The target was molybdopterin converting factor subunit 1 from Marinomonas.

Target sequence: MHKLDVVFFASLRESLGKEKVTIELDKVTSIEEIKQAVASLLDNPDPLFEEGIQASIDYNFARDSSKVDPESVKEVAFFPPVTGG

Starting antibody Fv, numbered sequentially along each chain: VH: EVQLQQSGAELVKPGASVKLSCTSSGFTGEDSKFQWVKQRPEEGLEWIGRIDHNDGNTKYDPKFQGKATITVDTSSNTAYLQLNSLTSEDTALYYCTRLTVINLRPYSYWGQGTLVTVSA VL: DIQMTQSPASLSASVGETVTITCRASGNVGFLLSWFQQKQGKSPQLLVYSASKLADGVPSRFSGSGSGTQYSLKINSLQPEDFGTYYCQHSFGTPYTFGGGTKLEIK

The two are predicted to dock like this:
């Protein structure tokens, strides 16, 4: 098992009321699967599924289909679009 | 092994208050919340509220605002449910429950339930 | 707040039959819908999460489906241990309300 931090930035952090959720993984997965799993740990997951929410894997932009290998990845982040929705 | 151990049954008079406890052991999840669920005799499940173990933040179903108060003692991994101004409608079995996510799969843990009986 | 309407409230069936239980949400809960089984005198146990995914150790004769506001739990080839009460619950924001339950009884 490897720990993966799922971090929320900017207005997304404020809307969710949470800056970080830590999950444990031992298999390759996707950003989409991580988003769905983390949603079950949030009081109000709606902001995470709004249009324009972006993702990164260890500070590199990623898509929902991008693969996450828990052996090499320490952080996945979600954040709103920089200049607006 | 994860266990949720709840305090014993309570027999209380109308108008009184009661405080139930739920002690968690063997829990390895990073993020989880203690939740409380009510089940009246021969009736369904009602979500009461939850408390975030890390910061003490609570959320309640509006139906339980003012009736229920949830607290946590992080040093003992124990959550509490206080019920105020008891009436016969509060006679029920009260469960504590926790959720963890491992390898993207949820695991739902439930205590054995605490029976509260409100009787004159 | 989202209310869950579960139907039927009770259902009689024989071992070997296939049954379907439904849950309708008053608002979109996405795929964040779970099903629980409660046997008499026992705590609830998670069967299905994310609308259609089986919890660990749950037999494949159980299946969940649905999206948005409409969800179903199907039990193929009922076994004696399947009789009890079934509840749906959404997790699309607090309060995490339950459906009213479906009591599945032996015919």
């Amino acid at each position: 098992m490897h720990k993966l931090d799922v971090v929320f930035f900017a207005s997304l952090r404020e809307s969710l009321g949470k800056e970080k959720v830590t999950i444990e993984l031992d298999k390759v997965t996707s950003i989409e699967e991580i988003k769905q799993a983390v949603a079950s740990l949030l009081d109000n997951p709606d902001p995470l599924f709004e249009e324009g929410i972006q993702a990164s894997i260890d500070y590199n932009f990623a898509r929902d289909s991008s693969k996450v290998d828990p052996e090499s990845v320490k952080e996945v982040a979600f954040f709103p679009p920089v200049t607006g929705g | 092994e994860v266990q949720l151990q709840q305090s014993g049954a309570e027999l209380v008079k109308p108008g009184a208050s009661v405080k139930l406890s739920c002690t968690s052991s063997g829990f390895t999840g990073e993020d989880s919340k203690f939740q409380w669920v009510k089940q009246r005799p021969e009736e369904g499940l009602e979500w009461i509220g939850r408390i975030d173990h890390n910061d003490g933040n609570t959320k309640y179903d509006p139906k339980f605002q003012g009736k229920a108060t949830i607290t946590v003692d992080t040093s003992s991994n124990t959550a509490y449910l206080q019920l105020n101004s008891l009436t016969s409608e509060d006679t029920a079995l009260y469960y504590c429950t926790r959720l963890t996510v491992i390898n993207l799969r949820p695991y739902s843990y439930w205590g054995q339930g605490t029976l509260v009986t409100v009787s004159a | 707040d989202i209310q869950m309407t579960q139907s039927p409230a009770s259902l009689s069936a024989s071992v070997g039959e296939t049954v379907t239980i439904t849950c309708r949400a008053s608002g979109n809960v996405g795929f964040l819908l779970s099903w629980f089984q409660q046997k008499q005198g026992k705590s609830p146990q998670l069967l299905v999460y994310s609308a259609s995914k089986l919890a660990d150790g749950v037999p494949s004769r159980f299946s969940g489906s649905g999206s948005g506001t409409q969800y179903s739990l199907k039990i193929n080839s009922l076994q004696p241990e399947d009789f009890g009460t079934y509840y749906c619950q959404h997790s699309f924001g607090t309060p995490y309300t339950f459906g009213g339950g479906t009591k599945l009884e032996i015919k």

All structures and binding effects here are model predictions, and experiments might show something different.

The first round made L:F92V in CDR-L3 (L: and H: mark the light and heavy chains; target residues have no prefix). The phenylalanine had rested against D46. Predicted affinity rose sharply, and this became the running best. The valine only grazed D43 through D46, but H:L99 met S40 and L:Y96 hydrogen-bonded to D43, while L:T94 lost its backbone bond there. Removing the bulky ring probably let the interface resettle.

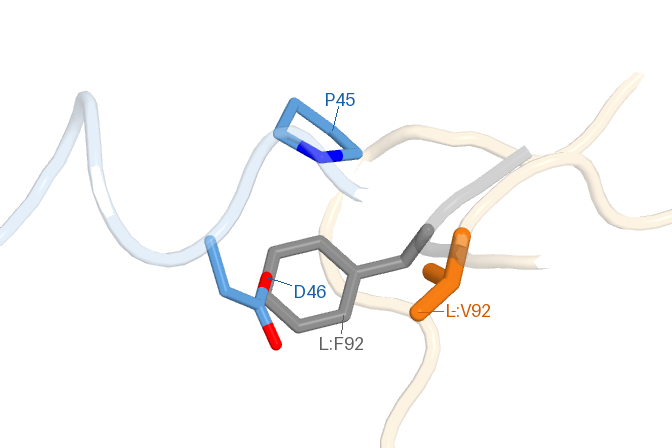
L:F92V beside P45 and D46, with the old side chain gray, the new one orange and target residues blue. Throughout, dashed lines are the polar contacts of just the one model drawn; the text follows the consensus of the predictions, so the two can differ.

Round two combined H:G29R, H:P106H and L:S91R, at positions that had only brushed K3, S40 and the L42–P45 stretch, respectively. The design ranked worse. H:R29 reached I23 and the T22 backbone, and the other two hydrogen-bonded to S40, but CDR-H3 lost packing against L25, I34 and A37. The polar gains apparently did not repay that hydrophobic loss.

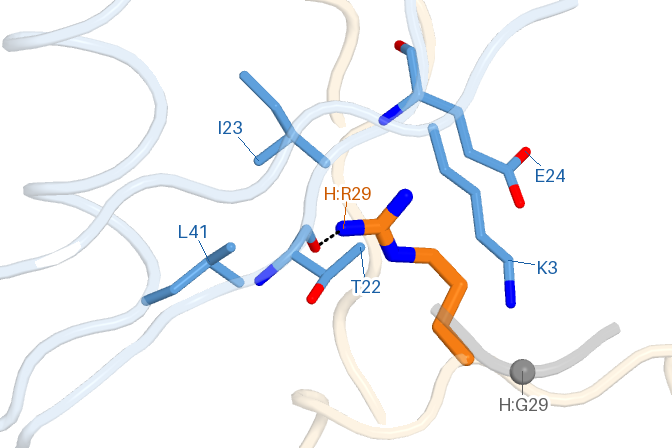
H:G29R with K3, T22 and I23.

Round three tried L:G30K in CDR-L1, where glycine had no lasting contact. Predicted binding improved, and the edit was kept. The lysine lay against F49 and formed a salt bridge with D46, while L:L32 gained F49, L:V92 a backbone bond to D46, and L:K53 a salt bridge with E33. A long, positively tipped side chain plausibly suited this aromatic and acidic patch.

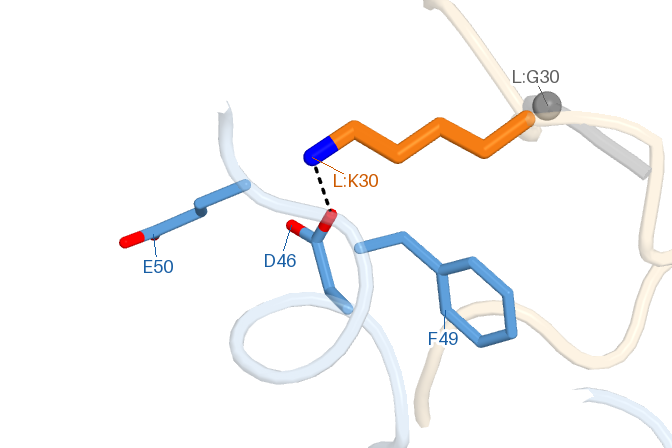
L:G30K near D46, F49 and E50, with the old binder laid onto the new pose.

In round four, H:H53V changed a CDR-H2 residue with no regular partner on the target. Predicted binding was essentially unchanged. Valine found no partner either, which likely explains the indifference, and it was not kept.

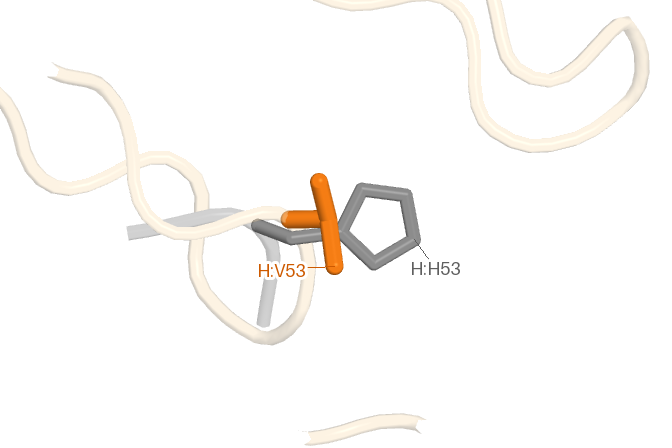
H:H53V, with no target residue near enough to draw.

Round five made H:D31E, H:N103D and L:G93K. H:D31 had a salt bridge with K18, and L:G93 skimmed D43 to P45. H:N103, in CDR-H3, packed against M1 and L25 and hydrogen-bonded to E24 and D26. Predicted affinity fell. H:E31 kept the bridge and L:K93 met N44, but H:D103 lost the bonds to the E24 backbone and D26 side chain. That loss was a plausible cause, though this round could not separate the edits.

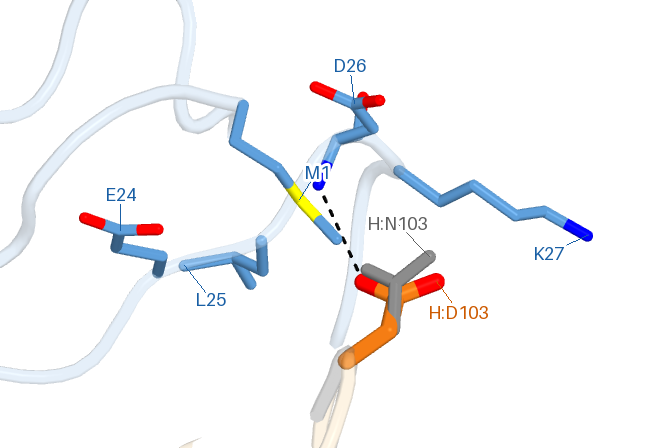
H:N103D among M1, E24, L25 and D26.

Round six joined H:D31E and H:H53V to L:V92I, altering the K18 partner, the idle histidine and the valine against D46. It ranked about the same, so the running best stood. Isoleucine preserved the packing and backbone bond at D46, suggesting room for a slightly larger side chain. H:E31 lost the K18 bridge, with no evident net cost in this combination.

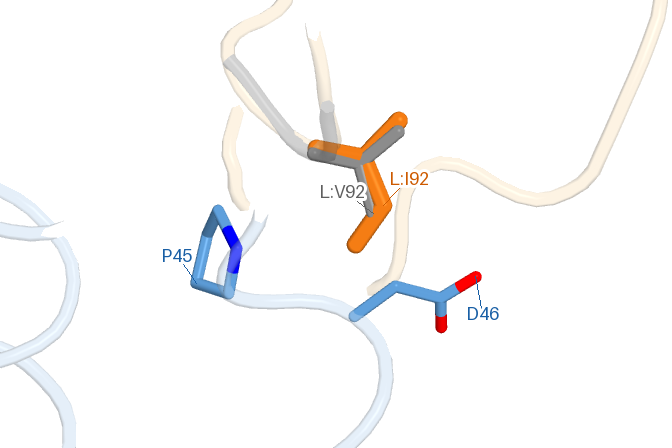
L:V92I next to P45 and D46.

Next came H:L104D, L:K30M and L:K53R. The CDR-H3 leucine had nestled among L25, T29, I34 and A37, while the lysines paired with D46 and E33, respectively. Predicted binding was greatly reduced. The complex could not be modelled reliably, so there were no new contacts to read. Placing a carboxylate in a largely hydrophobic patch is usually costly, but either light-chain edit could have contributed.

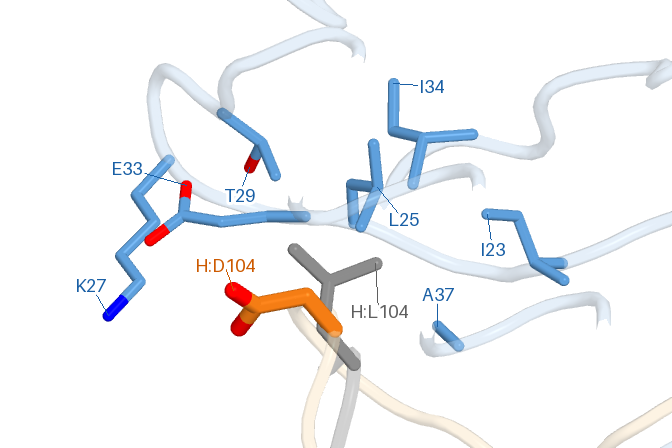
H:L104D with L25, T29, I34 and A37.

Round eight tested H:D31E alone, lengthening the CDR-H1 aspartate that paired with K18. It ranked worse. The glutamate held no consistent contact, suggesting that the shorter acid was better placed. Yet glutamate had kept the bridge in round five and lost it without net harm in round six, so its effect seemed to depend on the accompanying edits.

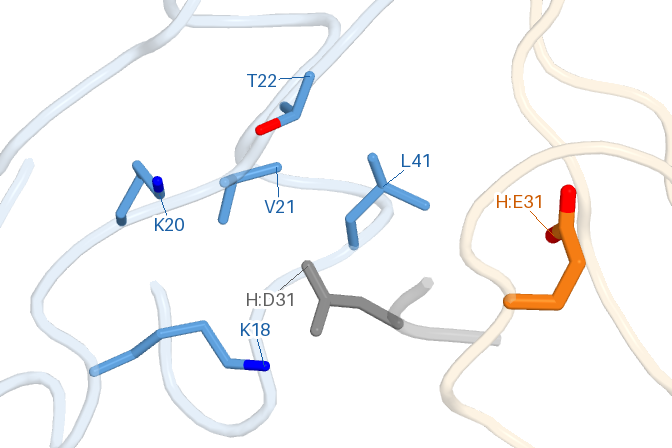
H:D31E near K18, V21 and T22.

Round nine brought H:K59R, H:L99I and H:L104F. H:K59 had lightly touched D43, H:L99 leaned on S40, and H:L104 occupied its hydrophobic patch. Predicted affinity fell steeply. The arginine stayed marginal and the isoleucine drew back from S40, while the phenylalanine kept the leucine's partners and added I23. The contacts did not explain so large a drop, although the ring may have fitted awkwardly.

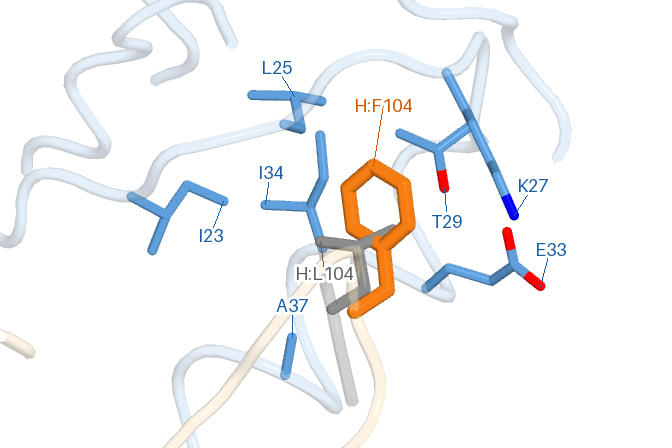
H:L104F amid I23, L25, T29, I34 and A37.

In round ten, L:L32V shortened a CDR-L1 leucine lying against P45 and F49. The design ranked far worse. Valine still touched P45 but no longer F49, so the leucine's reach to that aromatic ring appeared to matter.

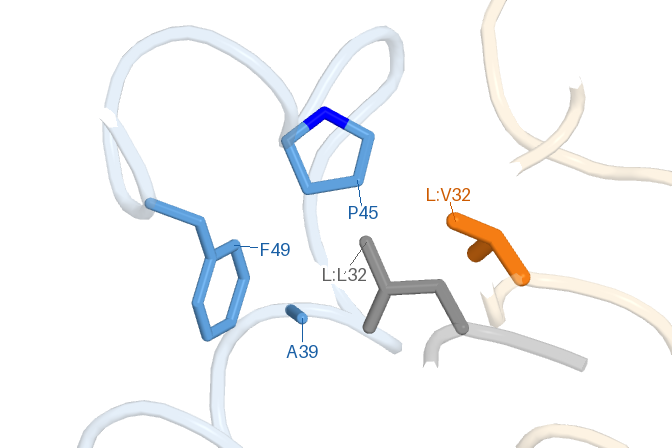
L:L32V with A39, P45 and F49.

Round eleven isolated H:N103D, at the asparagine held by M1, E24, L25 and D26. Predicted binding was reduced. The packing and the bonds to the target backbone survived, but the bond to the D26 side chain disappeared. An amide can donate a hydrogen bond to that carboxylate, whereas a second carboxylate would probably repel it.

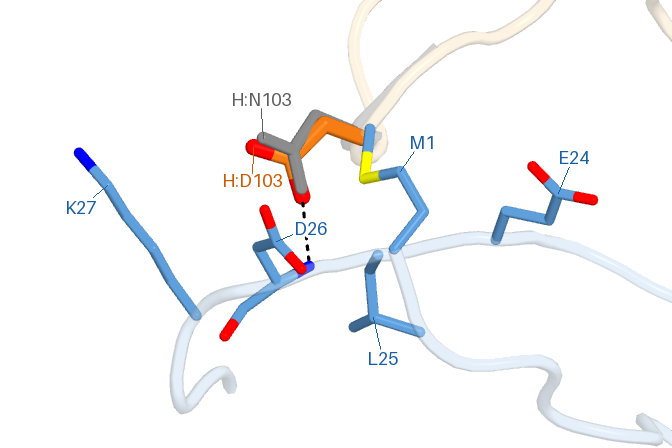
H:N103D beside E24, L25 and D26.

Round twelve combined H:V101R, L:V92I and L:T94I. The valines had touched L41 and D46, respectively, and the threonine had a backbone hydrogen bond to N44. A large fall in predicted affinity followed. Both isoleucines retained the earlier contacts, but H:R101 traded L41 for hydrogen bonds to A37 and S40, and nearby H:N103 lost its hold on E24 and L25. The long, charged side chain may have displaced CDR-H3, though it was never tested alone.

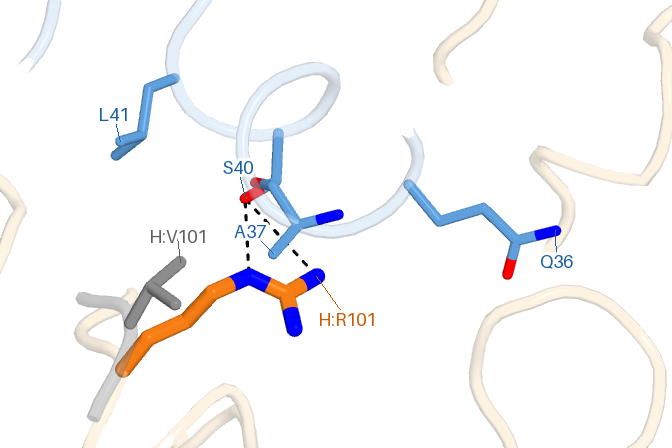
H:V101R with Q36, A37, S40 and L41.

Round thirteen made H:P106L, at a CDR-H3 proline that scarcely reached S40. Predicted affinity held about level, and the proline stayed. Leucine settled against S40, but H:L99 lost that contact and L:V92 its backbone bond to D46, so gains and losses perhaps cancelled.

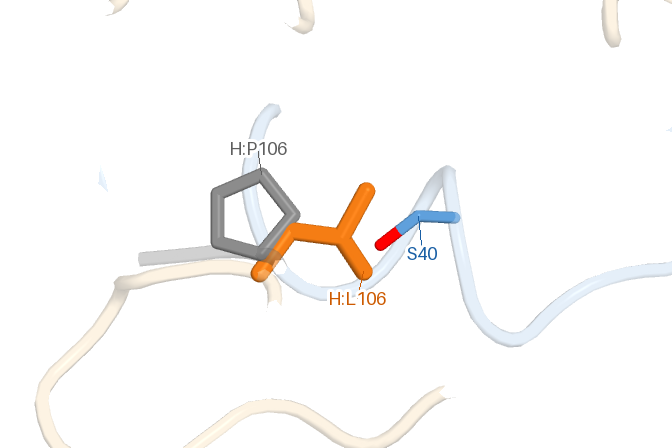
H:P106L beside S40.

Round fourteen introduced H:D52W, L:P95S and L:Y96G. The CDR-H2 aspartate had only grazed K18, the proline had no stable partner, and the tyrosine hydrogen-bonded to the L42 and D43 backbone. The design ranked better, and all three edits entered the running best. The tryptophan covered K18 and L41, the serine brushed D43, and the glycine gave up the tyrosine's contacts. Elsewhere H:L99 moved from S40 to L41, H:K59 met D43, H:D31 regained a bond to the T22 backbone, and L:K30 lost D46. Better burial of L41 may have outweighed the losses, but no single edit could be credited.

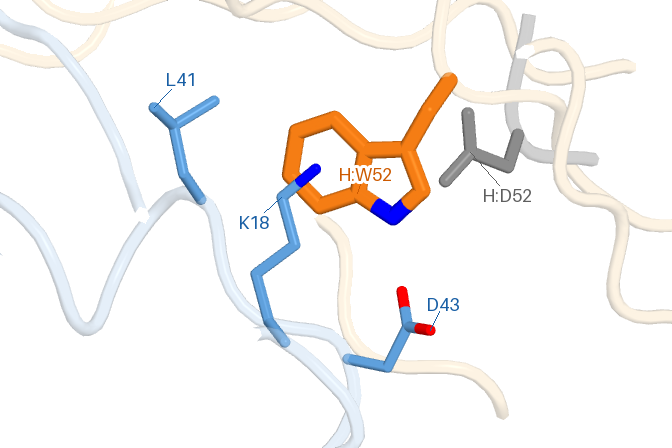
H:D52W with K18, L41 and D43.

Round fifteen tried H:D55Y, at another CDR-H2 aspartate on the fringe of K18. Predicted binding was much reduced, even though the tyrosine packed against K18. The contacts gave no clear reason; possibly a negative charge near that lysine mattered, or the aspartate supported the loop's shape.

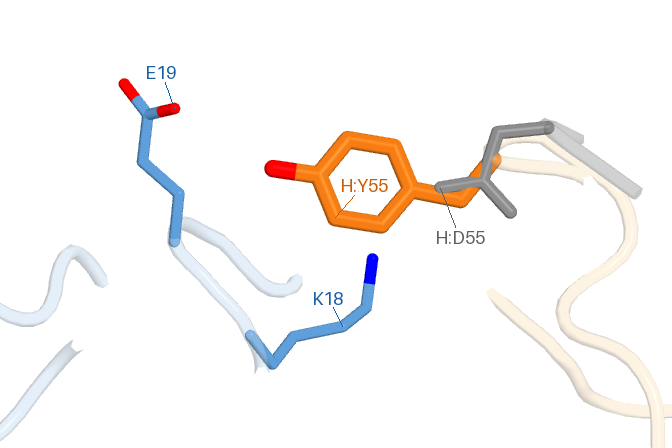
H:D55Y near K18 and E19.

Round sixteen applied H:N103D to the updated running best, where the asparagine still engaged M1, E24, L25 and D26. Again predicted affinity fell. The bond to the D26 side chain vanished, this time along with the L25 packing, reinforcing the case for a neutral donor here.

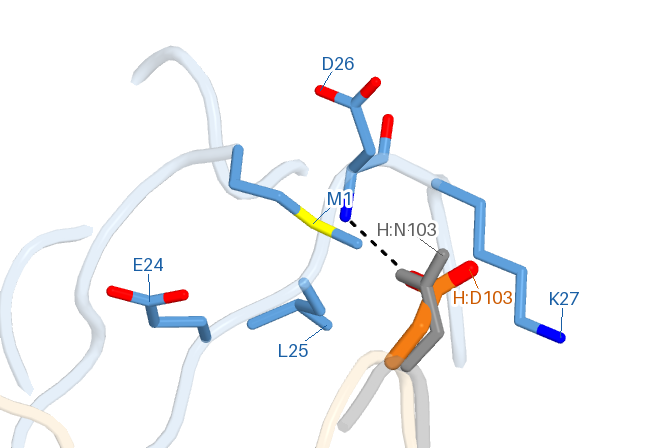
H:N103D with M1, L25 and D26.

The overall best design came from round fourteen and carried H:D52W, L:G30K, L:F92V, L:P95S and L:Y96G. It ranked far better than the start, with a confidently predicted interface.

Final sequence: VH: EVQLQQSGAELVKPGASVKLSCTSSGFTGEDSKFQWVKQRPEEGLEWIGRIWHNDGNTKYDPKFQGKATITVDTSSNTAYLQLNSLTSEDTALYYCTRLTVINLRPYSYWGQGTLVTVSA VL: DIQMTQSPASLSASVGETVTITCRASGNVKFLLSWFQQKQGKSPQLLVYSASKLADGVPSRFSGSGSGTQYSLKINSLQPEDFGTYYCQHSVGTSGTFGGGTKLEIK

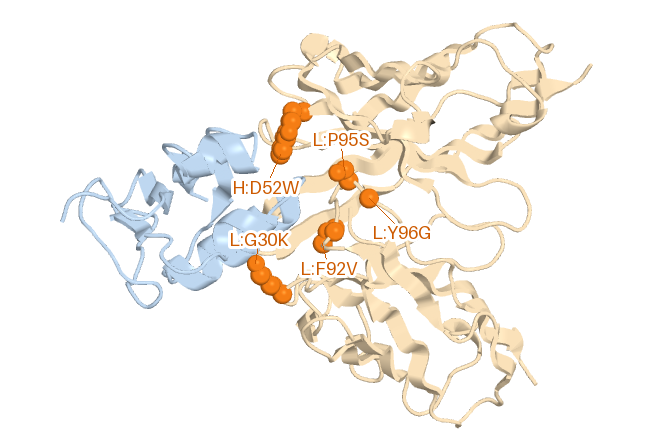
The whole final complex, with the target pale blue, the binder pale orange and side chains that differ from the start as orange spheres.

For this target, the predictions favored a CDR-H3 with moderately sized aliphatic residues: H:L104 against L25, T29, I34 and A37, and H:V101 and H:L99 against L41. Beside them, D26 was better served by the amide of H:N103 than by an acid. On the light chain they favored leucine at L:32 to span P45 and F49, lysine at L:30 to reach F49, and a compact branched residue over phenylalanine at L:92. Tryptophan at H:52, over K18 and L41, was favored together with its companion CDR-L3 edits. Positive side chains met the target's acids, H:K33 and H:R50 at D43 and L:K53 at E33, though none was tested singly.

The clearest things to avoid, by these predictions, were aspartate at H:103, shortening L:32, tyrosine at H:55 and, less consistently, glutamate at H:31. Charge or extra bulk at H:101 and H:104 also looked risky, on the evidence of combined edits only.